# A Helical Minibinder Against an Acb2/Tad1 Hairpin Domain-Containing Protein

The surface covered by this binder is a patch of strands and loops on an Acb2/Tad1 hairpin domain-containing protein, where hydrophobic side chains lie among polar and acidic ones. The binder has 66 residues in three helices.

Target sequence: MKLKNEFTVIEEGAQYEVPNYEVVDGVGIEQVFSGQLVSFVRGSKLGDEEVERRVGTLHEHLLAVMIHDLKFKNTLAPSRETALAITKLEEALHWLWQRQVDRLARGVEGTHKK

Starting binder: SLQERFNRAQYAKTPEEALRAFNEVLDELEAKGDLSRGDQVLKENTETMIGLNEKKRAALLAAAAQ

Computed backbone of the complex, before any changes:
């Protein structure tokens, strides 16, 4: 079986589709036809470009879900690779959290700076 | 709920199942009238998934014809 870490870009900076799979007895995991929509929140600016606003989730929430599920599965079938992946994801989430804190501080500080 | 039906459609195993399920959700949303903001988002996402799955189905049909 070949697993590729690929996804479909529906709209850059906003929407993607990731493949879905099922377990098939005697075969392993097999990709099903339909996929899973992943939507990220986007305001009216993307860099310097004006774009349409999009409703969606945050990177932080998806990381949190992945960490949670990996931790649960690691309690059932422990593996060194899974534990390392969890640690690295937690570190990544910390930095995104720090970025979010800085953004909120700048939003408030924007009025304080001038 | 319509959100639950949308979620299940994302796991459809065949093009026919996927498109039927998403179109049923869209049809019900279109029949509803006064859509909440959540229903409007669901409608837009359902339309997106229909378009994607139609493209995937067309690609399968083209590959099968070769």
């Amino acid at each position: 079986m070949k697993l590729k870490n690929e996804f479909t870009v529906i709209e850059e900076g906003a929407q993607y589709e990731v493949p879905n799979y099922e377990v098939v007895d005697g075969v392993g995991i097999e990709q099903v036809f339909s996929g899973q929509l992943v939507s990220f929140v986007r305001g009216s600016k993307l860099g310097d470009e004006e774009v349409e606003r999009r409703v969606g989730t945050l990177h932080e929430h998806l990381l949190a879900v992945m960490i949670h599920d990996l931790k649960f599965k690691n309690t059932l079938a422990p593996s060194r690779e899974t534990a390392l992946a969890i640690t690295k994801l937690e570190e990544a989430l910390h930095w995104l959290w720090q970025r979010q804190v800085d953004r909120l501080a700048r939003g408030v500080e924007g009025t304080h700076k001038k | 709920s319509l959100q639950e039906r949308f979620n299940r459609a994302q796991y459809a195993k065949t093009p026919e199942e996927a498109l039927r399920a998403f179109n049923e959700v869209l049809d019900e949303l279109e029949a509803k009238g006064d859509l909440s903001r959540g229903d409007q988002v669901l409608k837009e996402n359902t339309e997106t998934m229909i378009g994607l799955n139609e493209k995937k189905r067309a690609a399968l049909l083209a590959a099968a014809a070769q």

Initially, binder helix 1 and the following loop hydrogen-bond to the target segment from Phe33 to Leu37. Helices 2 and 3 gather around target Phe33, and helix 3 also reaches target Ile10, Gln15, Glu17, Leu37 and Val55.

All structures and binding effects described here are computed predictions, not laboratory measurements. Each variant is built on and compared with the template, the best design so far.

## 1. N53D

Against the target, N53D makes for a better predicted binder. In helix 3, Asn53 rests against target Phe33. Aspartate keeps that contact and adds packing and a hydrogen bond with target Ser34, while binder Ala9 and Gln10 lose their backbone bonds to that serine. A carboxylate is a strong hydrogen-bond acceptor, which may outweigh both these losses and the nearby negative charge of target Glu17. This variant becomes the template.

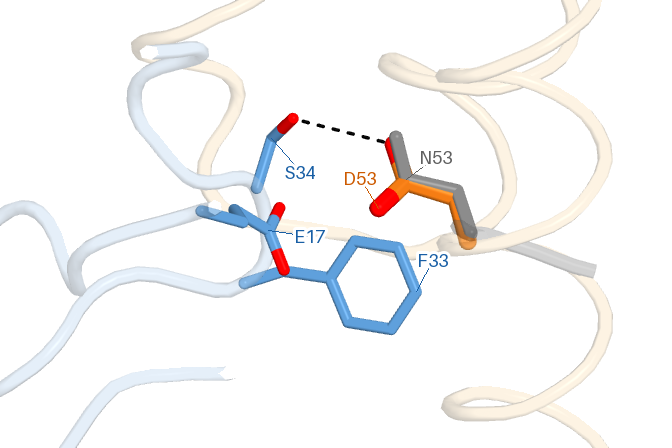
N53D beside target Glu17, Phe33 and Ser34, with the old side chain gray, the new one orange and target residues blue. Dashes in these pictures mark polar contacts in a single prediction; the discussion ignores those that don't recur across predictions.

## 2. A12G

With A12G installed, the binder is expected to prove far inferior. Ala12, in the loop after helix 1, pairs its backbone with those of target Phe33 and Ser34. The glycine variant cannot be placed reliably on the target, possibly because added flexibility unsettles this pairing.

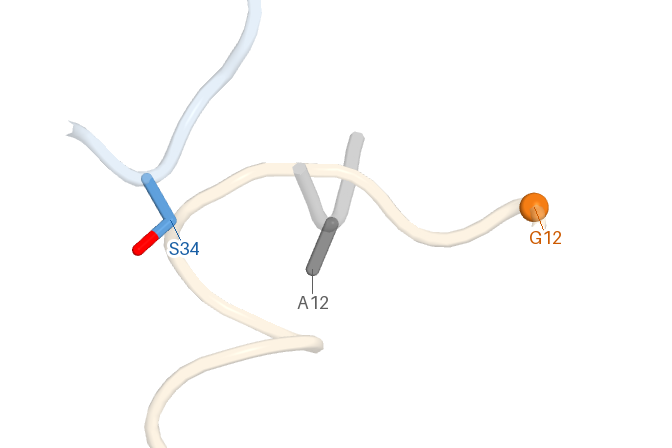
A12G, laid onto the template's pose, near target Ser34.

## 3. Y11G/R37E

With Y11G/R37E in place, the binder is predicted to outbind the template. In helix 1, Tyr11 lies against target Asn20 and hydrogen-bonds to target Gln36, whereas glycine only grazes target Asn20 and Val32. Binder position 37, in helix 3, skims target Val55 before and after. Binder Gln10 also loses a hydrogen bond to target Gln36, and binder Glu44 a salt bridge to target Arg54. These losses do not explain the gain, and neither substitution can be credited alone. Both are carried forward.

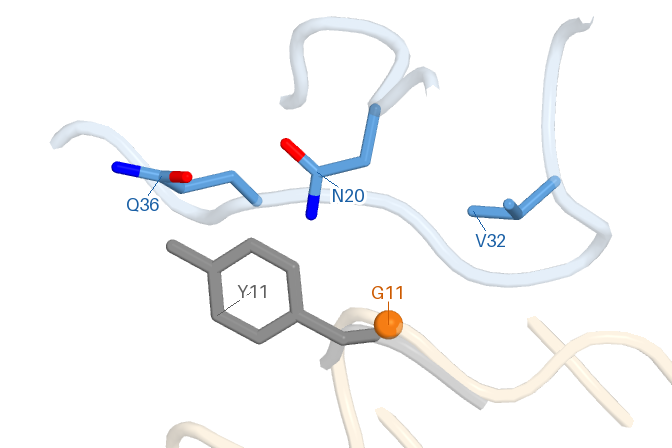
Y11G with target Asn20, Val32 and Gln36.

## 4. G11R

G11R leaves predicted binding essentially unchanged. Like glycine, arginine only brushes target Asn20 and Val32, so its length and charge apparently find little use. The template keeps Gly11.

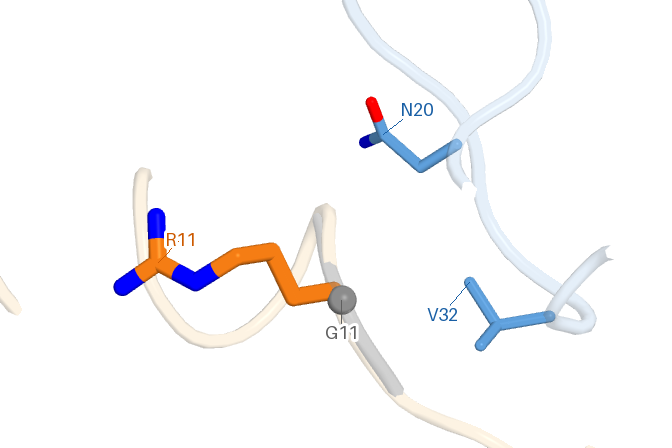
G11R with target Asn20 and Val32.

## 5. V41I/K56Y

With V41I/K56Y installed, the modelled binder proves much inferior. Both sites lie in helix 3, and Ile41 meets target Val55 as valine does. Lys56 forms a salt bridge with target Glu17 and a hydrogen bond to the backbone of target Phe33. Tyrosine touches both residues but offers only a neutral hydrogen bond to the glutamate, and binder Asp53 loses its packing against target Ser34. The missing charge pair is a plausible cause, although V41I may contribute.

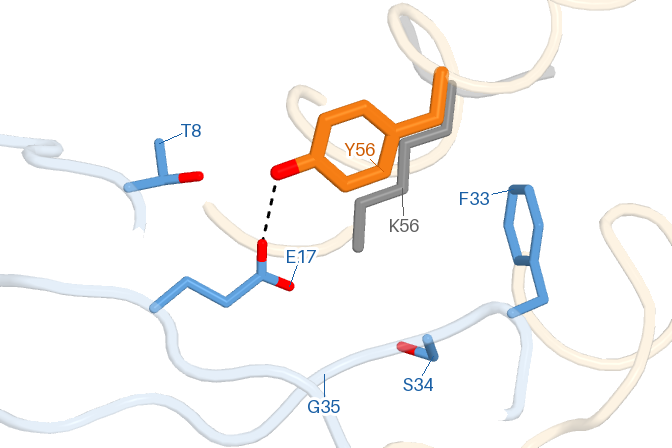
K56Y with target Glu17, Phe33 and their neighbours.

## 6. F22Y

With F22Y in place, the binder appears to match the template in predicted binding. Phe22, in helix 2, scarcely reaches target Ser34, and the added hydroxyl forms a hydrogen bond to it. That bond may merely repay the cost of taking the hydroxyl out of water. The template keeps Phe22.

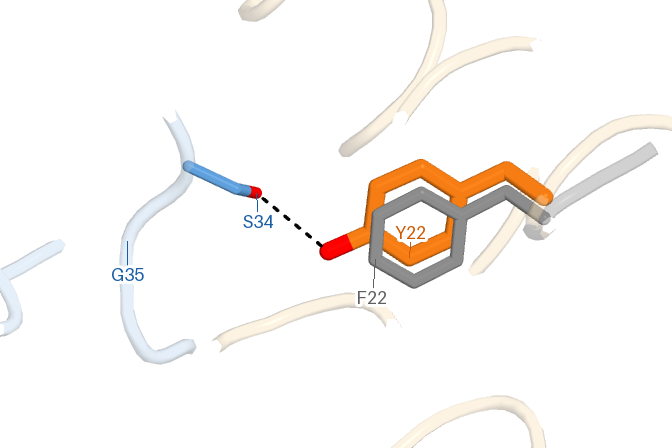
F22Y with target Ser34 and Gly35.

## 7. T14Y

Against the target, T14Y makes for a worse predicted binder. Threonine and tyrosine at this loop position both make only glancing contact with target Phe33, so the contacts leave the decline unexplained.

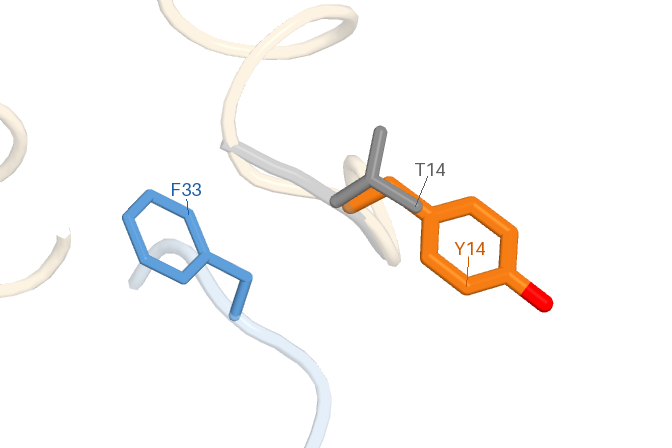
T14Y with target Phe33.

## 8. M49N

With M49N installed, the binder is expected to be markedly inferior. Met49, in helix 3, leans on target Leu37, and asparagine does too. The shorter, polar amide is probably a poor substitute for a long, largely nonpolar chain beside a leucine.

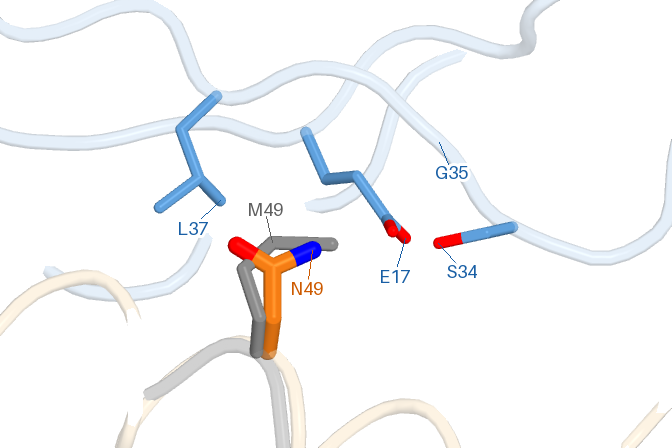
M49N with target Glu17, Ser34, Gly35 and Leu37.

## 9. F22L/R57M

With F22L/R57M in place, the binder is predicted to fall far below the template. Leu22 gives up phenylalanine's faint contact with target Ser34, while position 57 in helix 3 remains at the fringe of target Phe33. Binder Asp53 stops packing against target Ser34, and binder Ala9 regains its backbone bond there. This suggests a shifted fit, which this variant alone cannot assign to either substitution.

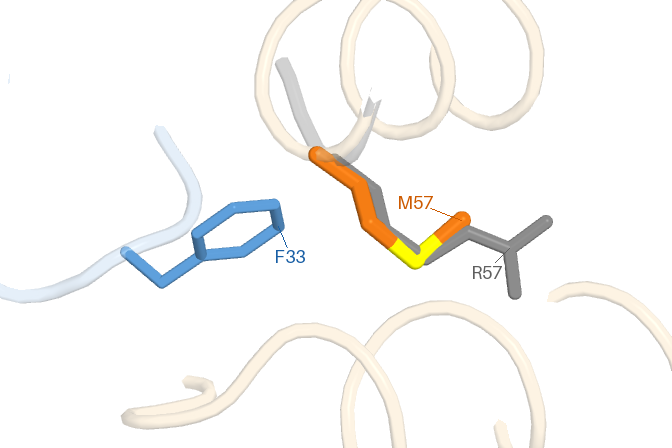
R57M with target Phe33.

## 10. F6L

F6L makes for a much worse computed binder. Phe6, in helix 1, hardly meets target Leu37, and leucine has no persistent target contact. Binder Met49 gains contact with target Gly35, but binder Gln10 loses its backbone bond to target Asn20 and its packing against target Gly35 and Gln36. The aromatic ring may therefore act indirectly, holding helix 1 in position.

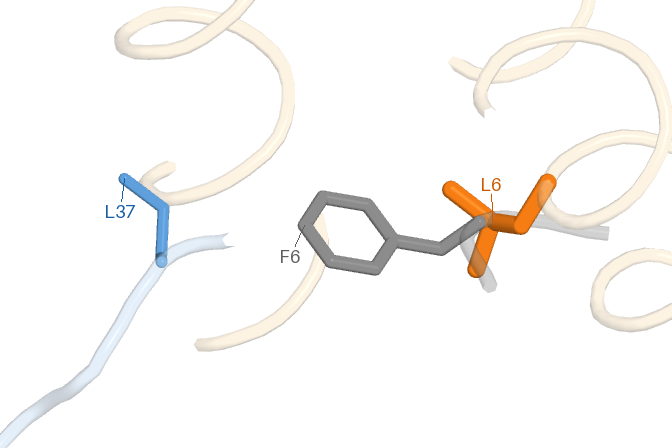
F6L with target Leu37.

## 11. D53G

With D53G installed, the binder is expected to prove inferior. Glycine removes aspartate's packing and hydrogen bond with target Ser34 and only grazes target Phe33. Neither relief from repulsion by target Glu17 nor a restored bond from binder Ala9 to the serine seems to compensate.

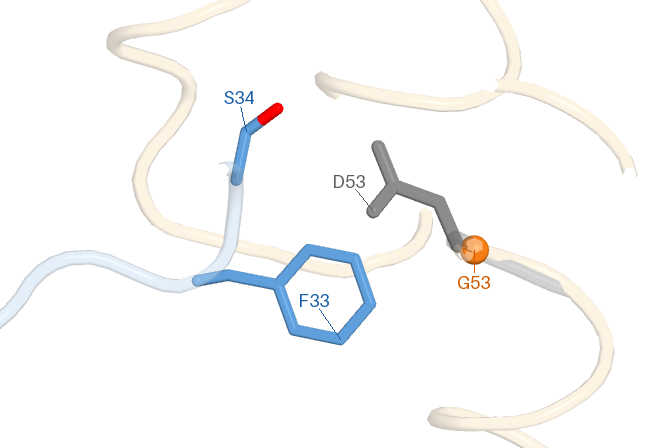
D53G with target Phe33 and Ser34.

## 12. F22L

With F22L alone in place, the binder is predicted to underperform the template severely. As in variant 9, target Ser34 loses contact with binder position 22 and packing with binder Asp53, while regaining its bond to binder Ala9. A large loss thus does not require R57M. Since tyrosine is tolerated, an aromatic ring here probably supports the binder's shape beneath the interface.

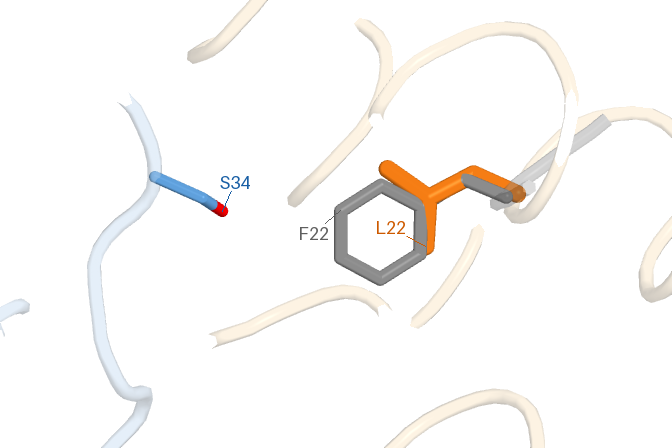
F22L with target Ser34.

## 13. T48I/D53V

Against the target, T48I/D53V makes for a far worse modelled binder. In helix 3, Ile48 covers target Ile10 as threonine does. Val53 retains contact with target Phe33 but cannot hydrogen-bond to target Ser34 through its side chain. That loss likely matters, though the two substitutions cannot be separated.

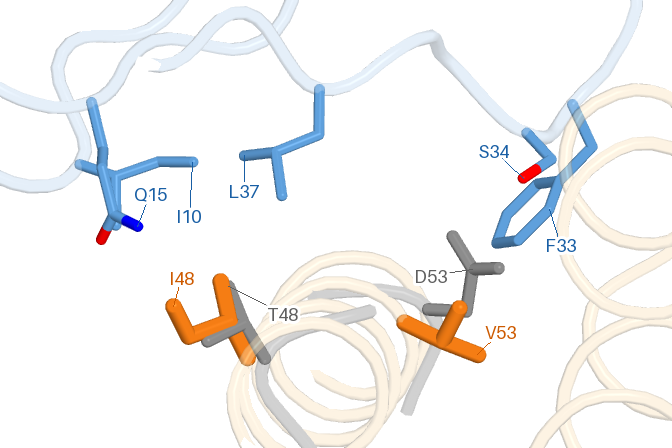
T48I/D53V with target Ile10, Gln15, Phe33, Ser34 and Leu37.

## 14. M49L/D53T

With M49L/D53T installed, the binder is predicted to prove greatly inferior. The template's Met49 contacts target Leu37, and its Asp53 contacts target Phe33 and Ser34. No dependable bound arrangement emerges for the variant. Two branched side chains a helical turn apart may fit poorly, but there are no reliable contacts to confirm this.

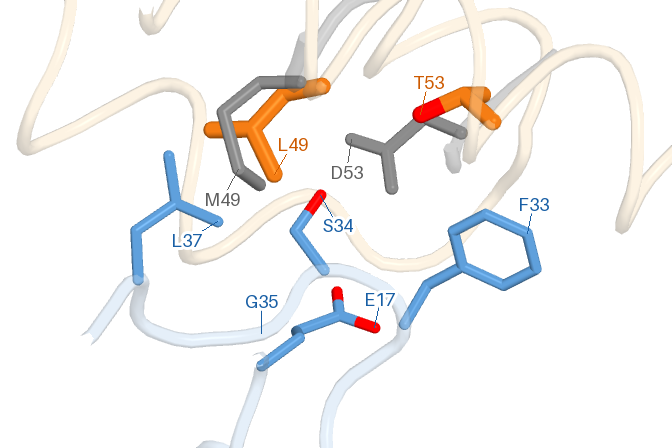
M49L/D53T with target Glu17, Phe33, Ser34, Gly35 and Leu37.

## 15. N7D/D53H

With N7D/D53H in place, the modelled binder underperforms the template. Position 7, in helix 1, makes no lasting target contact in either form. His53 preserves the packing against target Phe33 and Ser34 and the hydrogen bond to the serine. Either that bond is less favorable from histidine or N7D carries an indirect cost; the contacts do not decide.

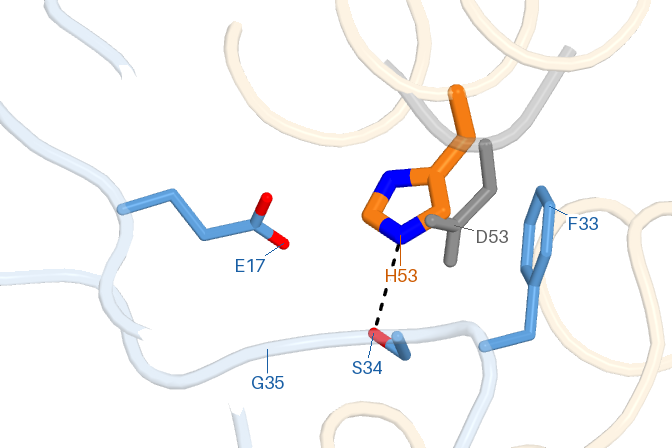
D53H with target Glu17, Phe33, Ser34 and Gly35.

## 16. E37M

E37M makes for a much worse predicted binder. Binder Glu37 only skims target Val55, yet the methionine variant has no trustworthy placement on the target. So slight a contact does not account for the loss.

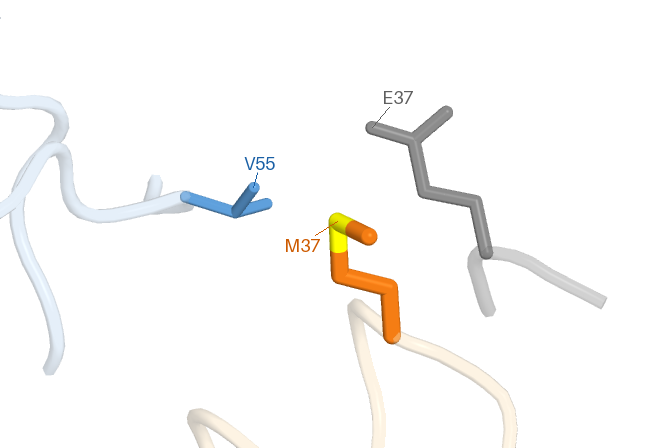
E37M, laid onto the template's pose, near target Val55.

## 17. M49K

With M49K installed, the binder is expected to prove superior. Lysine preserves methionine's packing against target Leu37 and adds a salt bridge to target Glu17, with hydrogen bonds to target Ser34 and the backbone of target Gly35. Its hydrocarbon stem apparently stands in for methionine, while its charged tip makes bonds that the shorter asparagine does not. It may also ease repulsion between binder Asp53 and target Glu17. This variant becomes the template.

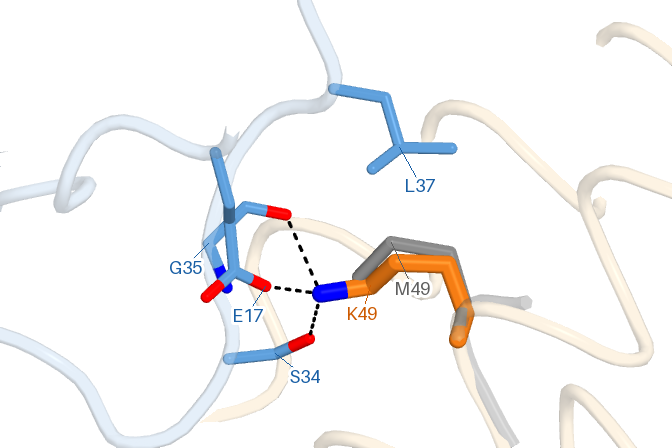
M49K with target Glu17, Ser34, Gly35 and Leu37.

## 18. A12R

With A12R in place, the binder is predicted to underperform the template. Arginine retains alanine's backbone bonds to target Phe33 and Ser34, so the contacts offer no explanation. Taken with A12G, the result suggests that this loop prefers a small side chain without glycine's flexibility.

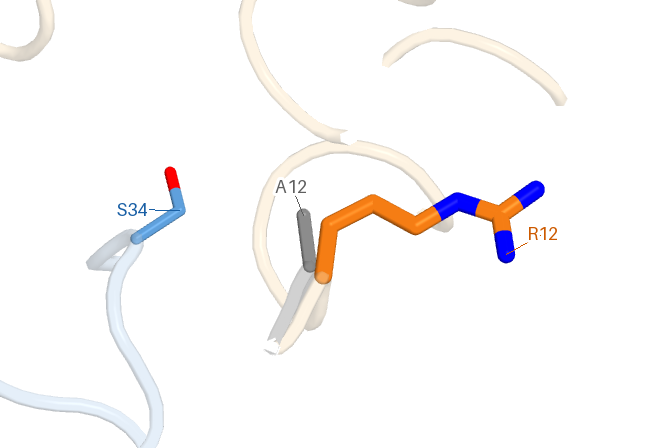
A12R with target Ser34.

## 19. G11K

Against the target, G11K makes for essentially unchanged predicted binding. Lysine lightly touches target Asn20 and Val32, as glycine does, and also target Ser34, but forms no firm interaction. The template keeps Gly11.

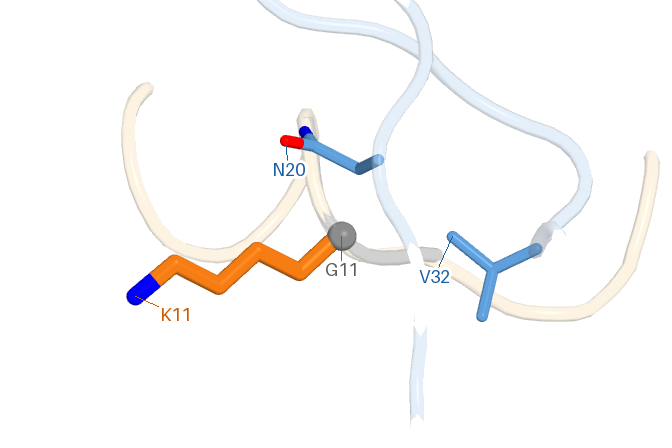
G11K with target Asn20 and Val32.

## What the target asks of a binder

The best design is variant 17, which carries Y11G/R37E/M49K/N53D. It is predicted to bind far better than the starting design, through a confidently modelled interface.

Final binder: SLQERFNRAQGAKTPEEALRAFNEVLDELEAKGDLSEGDQVLKENTETKIGLDEKKRAALLAAAAQ

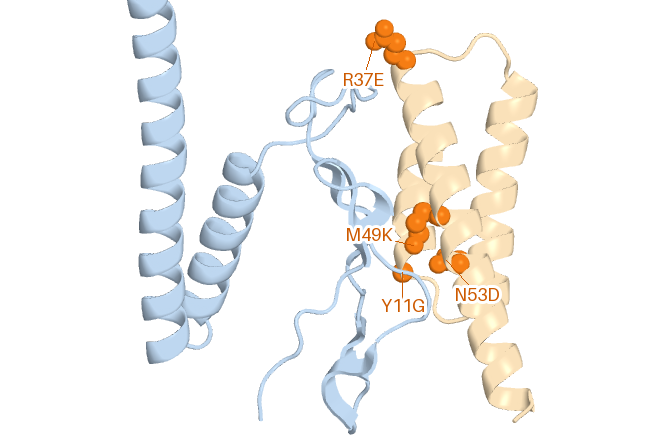
The final complex, with the target pale blue, the binder pale orange and side chains that differ from the start as orange spheres.

The predictions favor a binder organized around target Glu17 and the target segment from Phe33 to Leu37. Binder Gln10 and a small Ala12 hydrogen-bond to that segment's backbone, while binder Pro15, Ala18 and Leu60 give target Phe33 nonpolar surroundings. Binder Val41, Asn45, Thr48 and Leu52 extend the interface across the neighbouring surface.

In helix 3, the favored side chains combine packing with polar bonds: aspartate at 53 for target Ser34, and long, positively charged lysines at 49 and probably 56 for target Glu17. Aromatic rings at binder positions 6 and 22 are preferred despite little direct contact, whereas position 11 accepts glycine, arginine or lysine.

Within the binder, the predictions disfavor leucine at 6 or 22, glycine or arginine at 12, tyrosine at 14, methionine at 37, a short amide at 49 and removal of the side chain at 53.